The target is a cupin type-2 domain-containing protein.

Target sequence: MKKVHENDLEWRNGDSGVKYLMRGPSIDWGLILLKPGEMMGAKAHGHNIIDETFYFMEGDGVMIIDDKEYPAPQGSVFLCEPKEMHNIRNGSDKDLKIVFIKGDYQPDDKI

Starting binder sequence: GLPEKYSLEEVEKIALENIDKLREVYQKVKGAPPVLVQMDLTDAYYDIAEANGMIERRISSAHVIKALKRIAGKLQ

Backbone model:
């Protein structure tokens, strides 16, 4: 068993950006925190093989997939399939907190 | 507690040893707002760190940001 509390981990950009919470064995996942006016990155990002899911947990944002913008109010969930390029923008006046999840499910593992 | 962090000098050494990768990222994003350039560079550093066998929980984000600022002149 592994355990972590999110407050014991550091945001990659100091007070914003990416924070991995758990890595492996089947999924890598964590948080993204964007201050008002920030984006996930200067350029869109993508993956050749894996899916990436974004759950807009707190605040309102804009999901950008293959240069198309989608409103992402609190509670929105997006699945980015392999090779789809994504970015996220916080165009609001509040912090935006997102859960990101990378990887695959194994349906026959239930015991 | 957290494990003992890599020193600023250790973080900077890895950045310098992989400067070509960091320069490549910088060239793609130069001209964007400074905070976004920093986000892309820090993400690139963490990819480099993983490839070099560093333990992520031992990496201080403050040291990464400071190291990248120290070498900024070499990124051009």
């Amino acid at each position: 068993m592994k355990k972590v509390h999110e407050n014991d981990l550091e945001w990659r950009n100091g007070d914003s950006g990416v924070k991995y919470l758990m890595r492996g064995p089947s999924i890598d996942w964590g948080l993204i925190l964007l201050k008002p006016g920030e984006m996930m990155g200067a350029k869109a990002h993508g993956h050749n093989i894996i899916d990436e899911t974004f759950y807009f947990m707190e605040g309102d944002g804009v999901m950008i997939i293959d240069d198309k913008e989608y409103p992402a109010p609190q509670g929105s969930v997006f699945l980015c399939e392999p090779k789809e390029m994504h970015n996220i923008r916080n165009g609001s006046d509040k912090d935006l907190k997102i859960v990101f999840i990378k990887g695959d499910y194994q349906p026959d593992d239930k015991i | 507690g957290l494990p003992e962090k890599y020193s600023l000098e250790e973080v900077e050494k890895i950045a310098l040893e992989n400067i070509d990768k960091l320069r490549e990222v910088y060239q793609k994003v130069k001209g964007a707002p400074p905070v976004l350039v920093q986000m892309d560079l820090t993400d690139a550093y963490y990819d480099i760190a993983e490839a070099n066998g560093m333990i992520e929980r031992r990496i201080s984000s403050a040291h990464v940001i400071k190291a990248l600022k120290r070498i900024a002149g070499k990124l051009q």

All structures and outcomes here are computed predictions, untested by experiment.

The first mutant, Glu50 to Asp with Glu56 to Phe, is worth a look, because it is predicted to impair binding severely. In the parent sequence, binder Glu50 on helix 2 forms a salt bridge with target Arg23, while Glu56 in the following loop bridges both target Arg12 and Arg23. The mutant cannot be placed reliably, plausibly because shortening one acid and removing the other leaves these arginines poorly paired. Both edits are dropped.

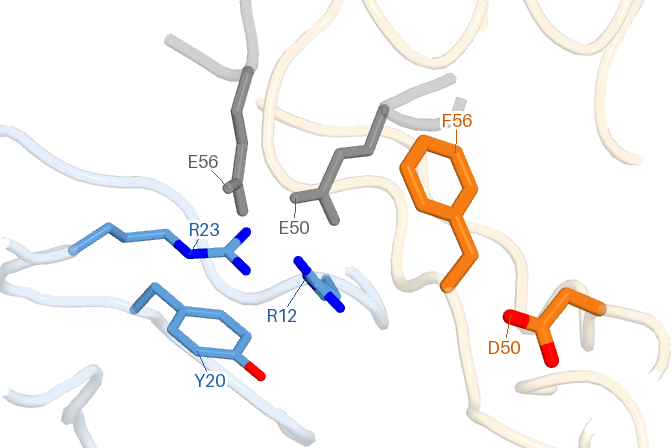
Glu50 to Asp and Glu56 to Phe are overlaid on the parent pose, with old side chains gray, new ones orange, and target Arg12, Tyr20 and Arg23 blue. Dashes in these pictures mark polar contacts in a single prediction; only those that persist from model to model count as bonds in the text.

Leu36 to Tyr with Met39 to Leu renders the binder far less potent in predicted binding. On helix 2, binder Leu36 rests against target Met39 and Ala42, and binder Met39 against target Asn13 and Glu38. No dependable binding mode emerges after the edits. A bulkier ring and a branched chain may fit this surface badly, and the parent sequence stands.

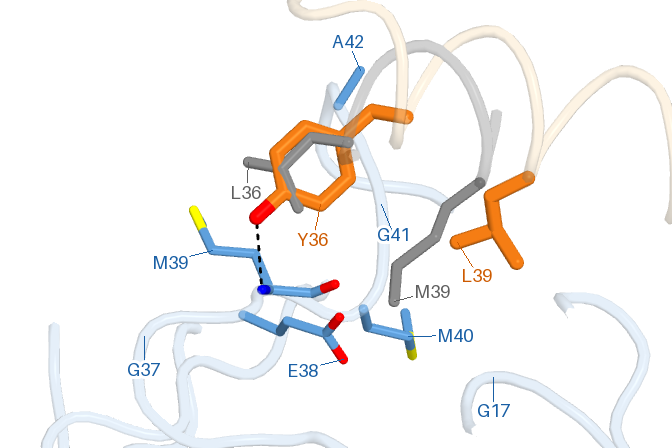
Leu36 to Tyr and Met39 to Leu are shown with target Gly17 and Gly37 through Ala42.

In terms of predicted binding, Val35 to Asn with Arg57 to Lys is neither a gain nor a loss. Binder position 35, on helix 2, only grazes target Asn13 and Glu38 either way. In the loop, Lys57 keeps the arginine's contact with target Leu9 but loses target Val4, and binder Gln38 stops packing against target Asn13. These contacts seem to matter little, and the edits are not kept.

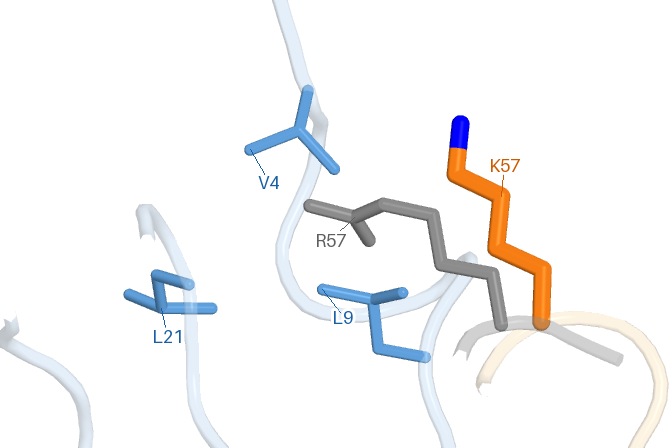
Arg57 to Lys is shown with target Val4, Leu9 and Leu21.

The mutant combining Lys28 to Tyr, Asp43 to Glu and Glu56 to Tyr merits a look, because it impairs modelled binding. Two marginal binder positions gain contacts: Tyr28 lies against target Lys43, and Glu43 reaches target Val18 and forms a salt bridge with target Arg12. Tyr56, however, trades both arginine salt bridges for packing and a backbone hydrogen bond at target Tyr20. That trade may outweigh the gains, and the mutant is discarded.

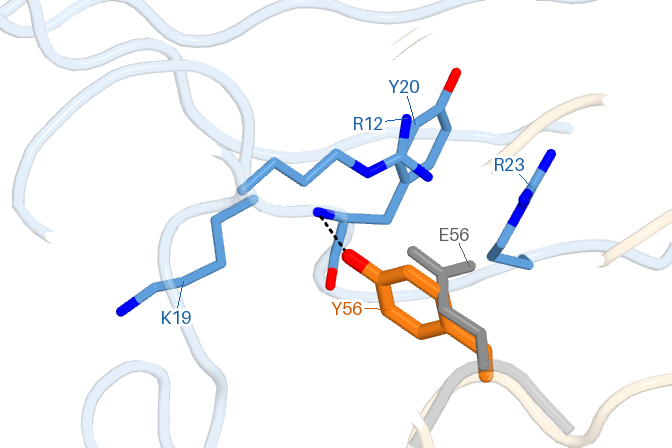
Glu56 to Tyr is shown with target Arg12, Lys19, Tyr20 and Arg23.

Lys28 to Glu with Arg57 to Glu is predicted to render the binder more potent. On helix 1, Lys28 brushes target Lys43, a like charge, whereas Glu28 forms a salt bridge with it. Binder Glu57 gives up the arginine's packing against target Val4 and Leu9, and only skims the latter. The new charge pair is the likelier cause, though neither edit is tested alone. This mutant becomes the parent sequence.

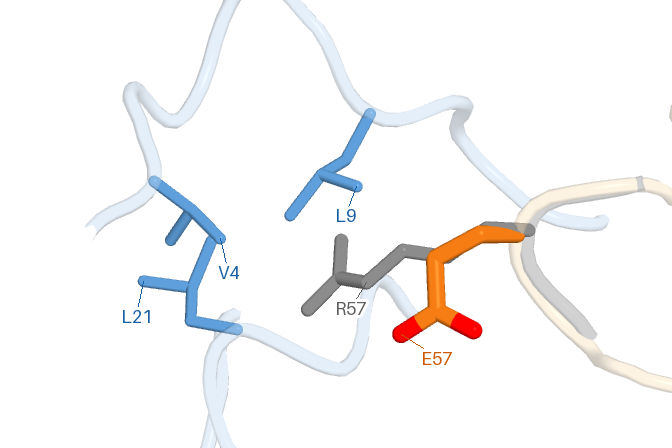
Arg57 to Glu is shown with target Val4, Leu9 and Leu21.

For computed binding, Glu28 to Lys with Thr42 to Ala is a step backward. The salt bridge to target Lys43 disappears, and binder position 42 on helix 2, already in only faint contact with target Arg12 and Asn13, now grazes Arg12 alone. This supports the value of an acid at binder position 28, although the alanine may share the cost. Neither edit is kept.

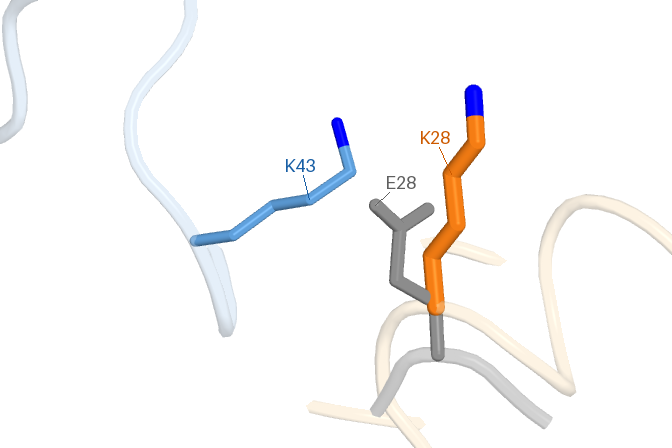
Glu28 to Lys is shown with target Lys43.

Glu56 to Trp with Glu57 to Val deserves attention, because it sharply impairs predicted binding. Binder Glu57 has only a glancing contact with target Leu9 to lose, but Glu56 holds target Arg12 and Arg23. With no trustworthy pose for the mutant, the loss of those salt bridges is an inferred cause. The parent sequence is unchanged.

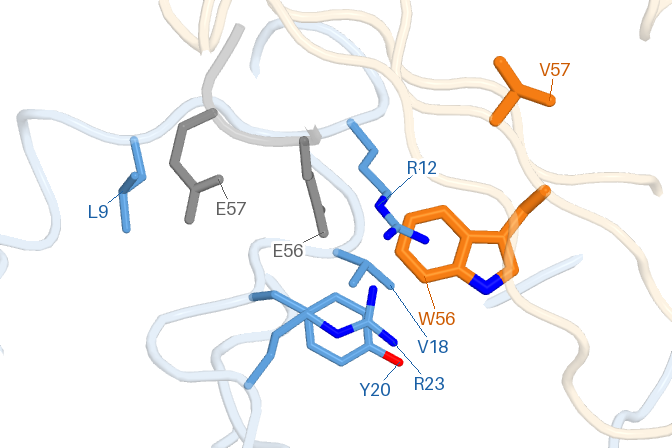
Glu56 to Trp and Glu57 to Val are overlaid on the parent pose near target Leu9, Arg12, Tyr20 and Arg23.

Leu36 to Phe with Glu50 to Gln leaves the binder much less potent in the prediction. Phe36 retains the leucine's contacts with target Met39 and Ala42 and adds target Glu38. Gln50, similar in size to glutamate but neutral, loses the salt bridge and scarcely meets target Arg23. The missing charge is a likely cause, though the larger ring cannot be cleared. Both edits are dropped.

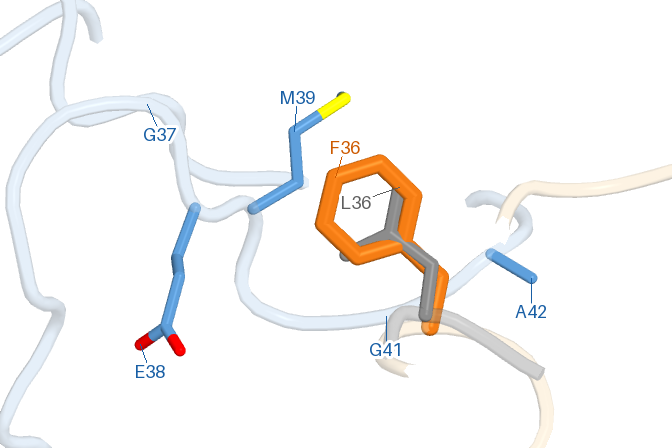
Leu36 to Phe is shown with target Glu38, Met39 and Ala42.

In terms of expected binding, Tyr46 to Lys with Glu56 to Arg is a large step backward. Binder Tyr46, on helix 2, lies against target Arg12, which Glu56 also engages. The edits put two positive charges by the target's arginines, and repulsion could explain why the mutant finds no reliable placement. It is discarded.

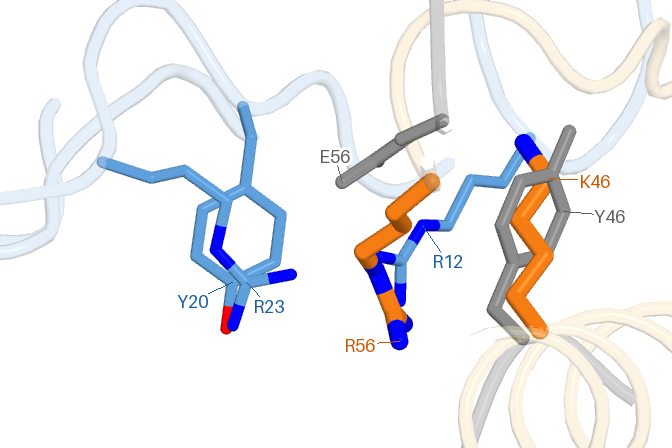
Tyr46 to Lys and Glu56 to Arg are overlaid on the parent pose near target Arg12, Tyr20 and Arg23.

The helix 2 mutant Val35 to Ser, Thr42 to Val and Asp43 to Asn is worth a look, because it improves predicted binding. Val42 packs against target Arg12, which threonine only brushes, and Ser35 makes no lasting contact. Asp43 has a salt bridge to target Arg12 in the current parent sequence, which Asn43 reduces to a light touch. Binder Met39 also shifts from target Glu38 to Gly17. Better nonpolar packing on the arginine may offset the lost charge, but no edit is isolated. All three are carried forward.

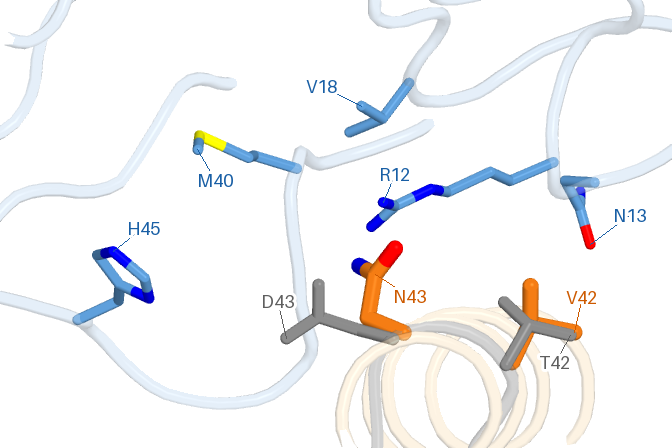
Thr42 to Val and Asp43 to Asn are shown with target Arg12, Asn13, Val18, Met40 and His45.

Gln38 to Leu, Tyr46 to Ala and Ser60 to Asp together render the binder far less potent as modelled. They remove a hydrogen bond to target Asn13, strip the ring from target Arg12, and put a loop acid near target Glu10, respectively. Any of these could hurt, and there is no credible pose to distinguish them. None is kept.

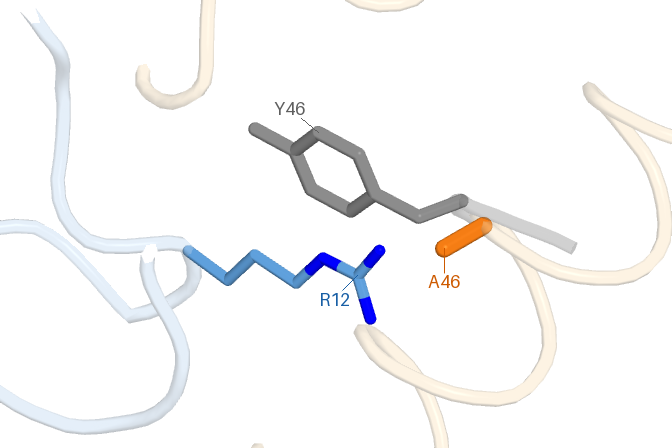
Tyr46 to Ala is shown with target Arg12.

In predicted binding, the mutant with Met39 to Ala, Asp40 to Glu and Ala51 to Ser falls behind the parent sequence. Binder Ala39 loses the methionine's packing against target Asn13 and Gly17. Glu40 keeps the hydrogen bond to the target's Ala42 backbone and adds others to its Lys43 backbone and His45, while leaving its Gly41. Binder position 51 has no steady contact either way. The extra hydrogen bonds apparently fail to repay the lost packing, and the edits are dropped.

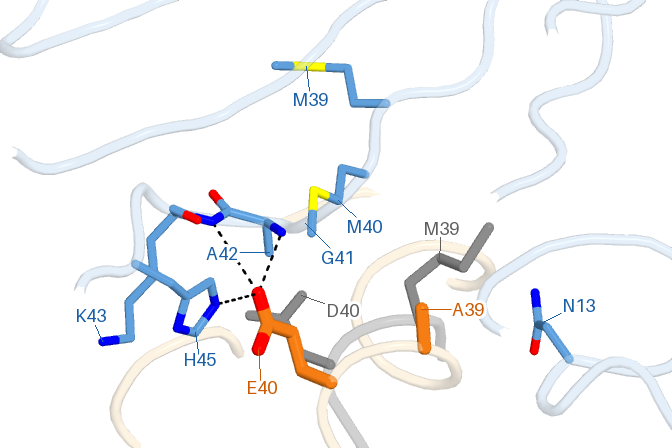
Met39 to Ala and Asp40 to Glu are shown with target Asn13, Gly41, Ala42, Lys43 and His45.

Lys5 to His with Met39 to Ala bears examining, because it weakens computed binding. The salt bridge from binder loop residue Lys5 to target Glu10 fades to a slight contact, and Ala39 only skims target Asn13 and Met40. Binder Asn43 gains a hydrogen bond to target Arg12, seemingly too little to compensate. A second setback with Ala39 suggests that the methionine's reach matters, without isolating it. The parent sequence stands.

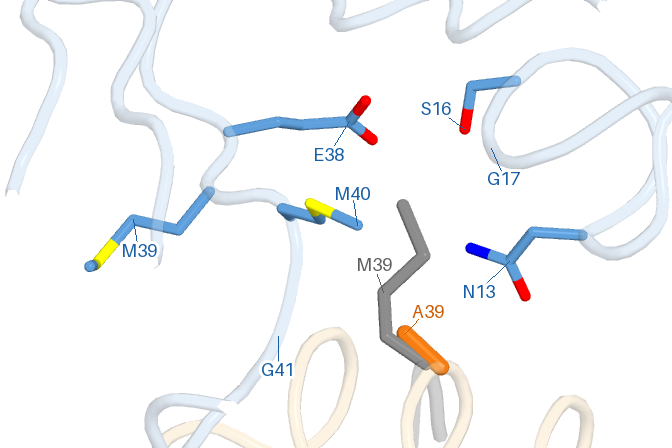
Met39 to Ala is shown with target Asn13, Gly17, Glu38 and Met40.

Asp40 to Tyr with Tyr46 to Gln is expected to render the binder much less potent. Tyr40 hydrogen bonds to the target backbone at Met39 instead of Ala42, while Gln46 still lies against target Arg12. Helix 2 gains a few contacts, but binder Lys5 loses target Glu10, and binder Val29 loses target Ala42 and Lys43. This suggests that the binder shifts, perhaps to accommodate the new ring. The mutant is set aside.

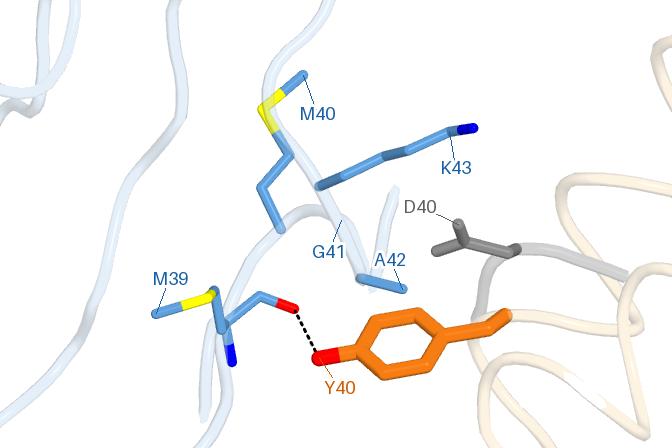
Asp40 to Tyr is shown with target Met39 through Lys43.

In terms of modelled binding, Tyr45 to Leu with Ile65 to Asp is an improvement over the parent sequence. Neither new side chain contacts the target steadily, and the packing of helix 3 residue Ile65 against target Asn13 is lost, so direct contacts do not explain the gain. Elsewhere, binder Asp47 gains a salt bridge and Asn43 a hydrogen bond with target Arg12, and binder Glu56 settles against target Tyr20, while binder Gln38 and Ser61 lose contacts. The binder may be reseating around the arginine. Both edits are carried forward.

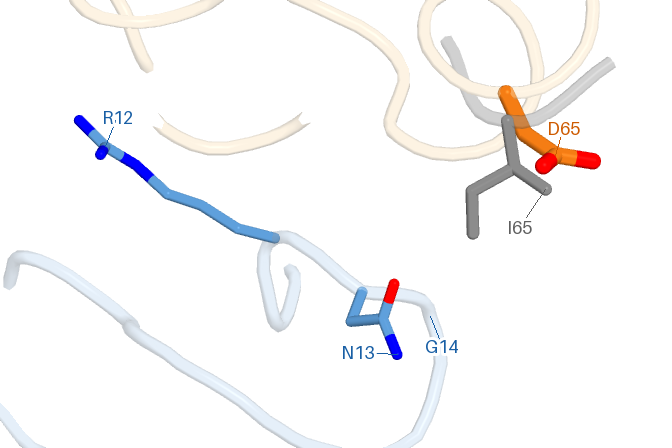
Ile65 to Asp is shown with target Arg12, Asn13 and Gly14.

Tyr46 to Leu with Ser61 to Asn is worth a look, because it greatly impairs predicted binding. In the parent sequence, Tyr46 lies against target Arg12, and Ser61 on helix 3 hydrogen bonds to target Glu10 through both backbone and side chain. The mutant has no dependable pose. Leucine may be a poor substitute for the flat ring, or asparagine too large for the serine's place. Neither edit is kept.

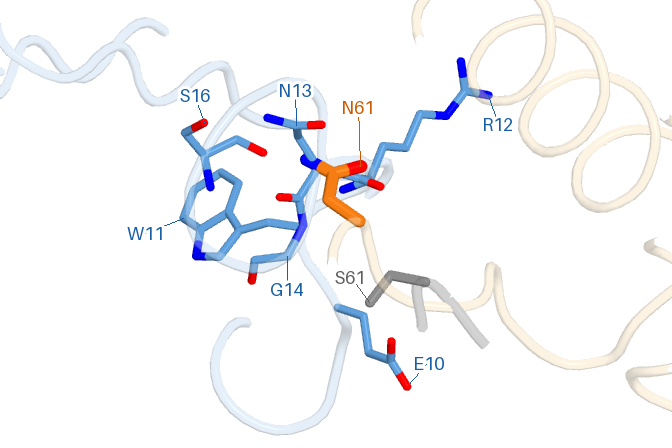
Ser61 to Asn is overlaid on the parent pose near target Glu10, Trp11, Arg12 and Asn13.

The best design carries Lys28 to Glu, Val35 to Ser, Thr42 to Val, Asp43 to Asn, Tyr45 to Leu, Arg57 to Glu and Ile65 to Asp. Its interface is modelled with confidence, and it is predicted to bind far better than the starting binder.

Final binder sequence: GLPEKYSLEEVEKIALENIDKLREVYQEVKGAPPSLVQMDLVNALYDIAEANGMIEERISSAHVDKALKRIAGKLQ

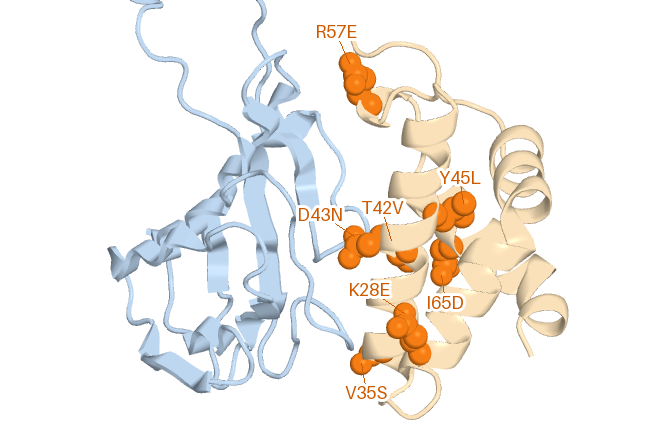
The final complex has the target in pale blue and the binder in pale orange, with side chains that differ from the start as orange spheres.

The predictions favor a binder that meets this target's positive charges with acids: Glu50 and Glu56 at target Arg23, Asp47 and Glu56 at target Arg12, and Glu28 at target Lys43. They also favor surrounding target Arg12 with an aromatic Tyr46, a nonpolar Val42 and a hydrogen-bonding Asn43. The target stretch from Met39 to Lys43 suits aliphatic binder residues at 29 and 36, with a short acid at 40 to bond to its backbone. Binder Met39 supplies a long, flexible chain against target Asn13, while binder Lys5 and the small Ser61 hold target Glu10.

Because the edits always come in groups, the cautions are inferences. The predictions disfavor replacing the glutamates at binder positions 50 and 56, putting positive charge opposite the target's basic residues, adding rings at binder positions 36 or 40, trimming binder Met39, and giving up Tyr46.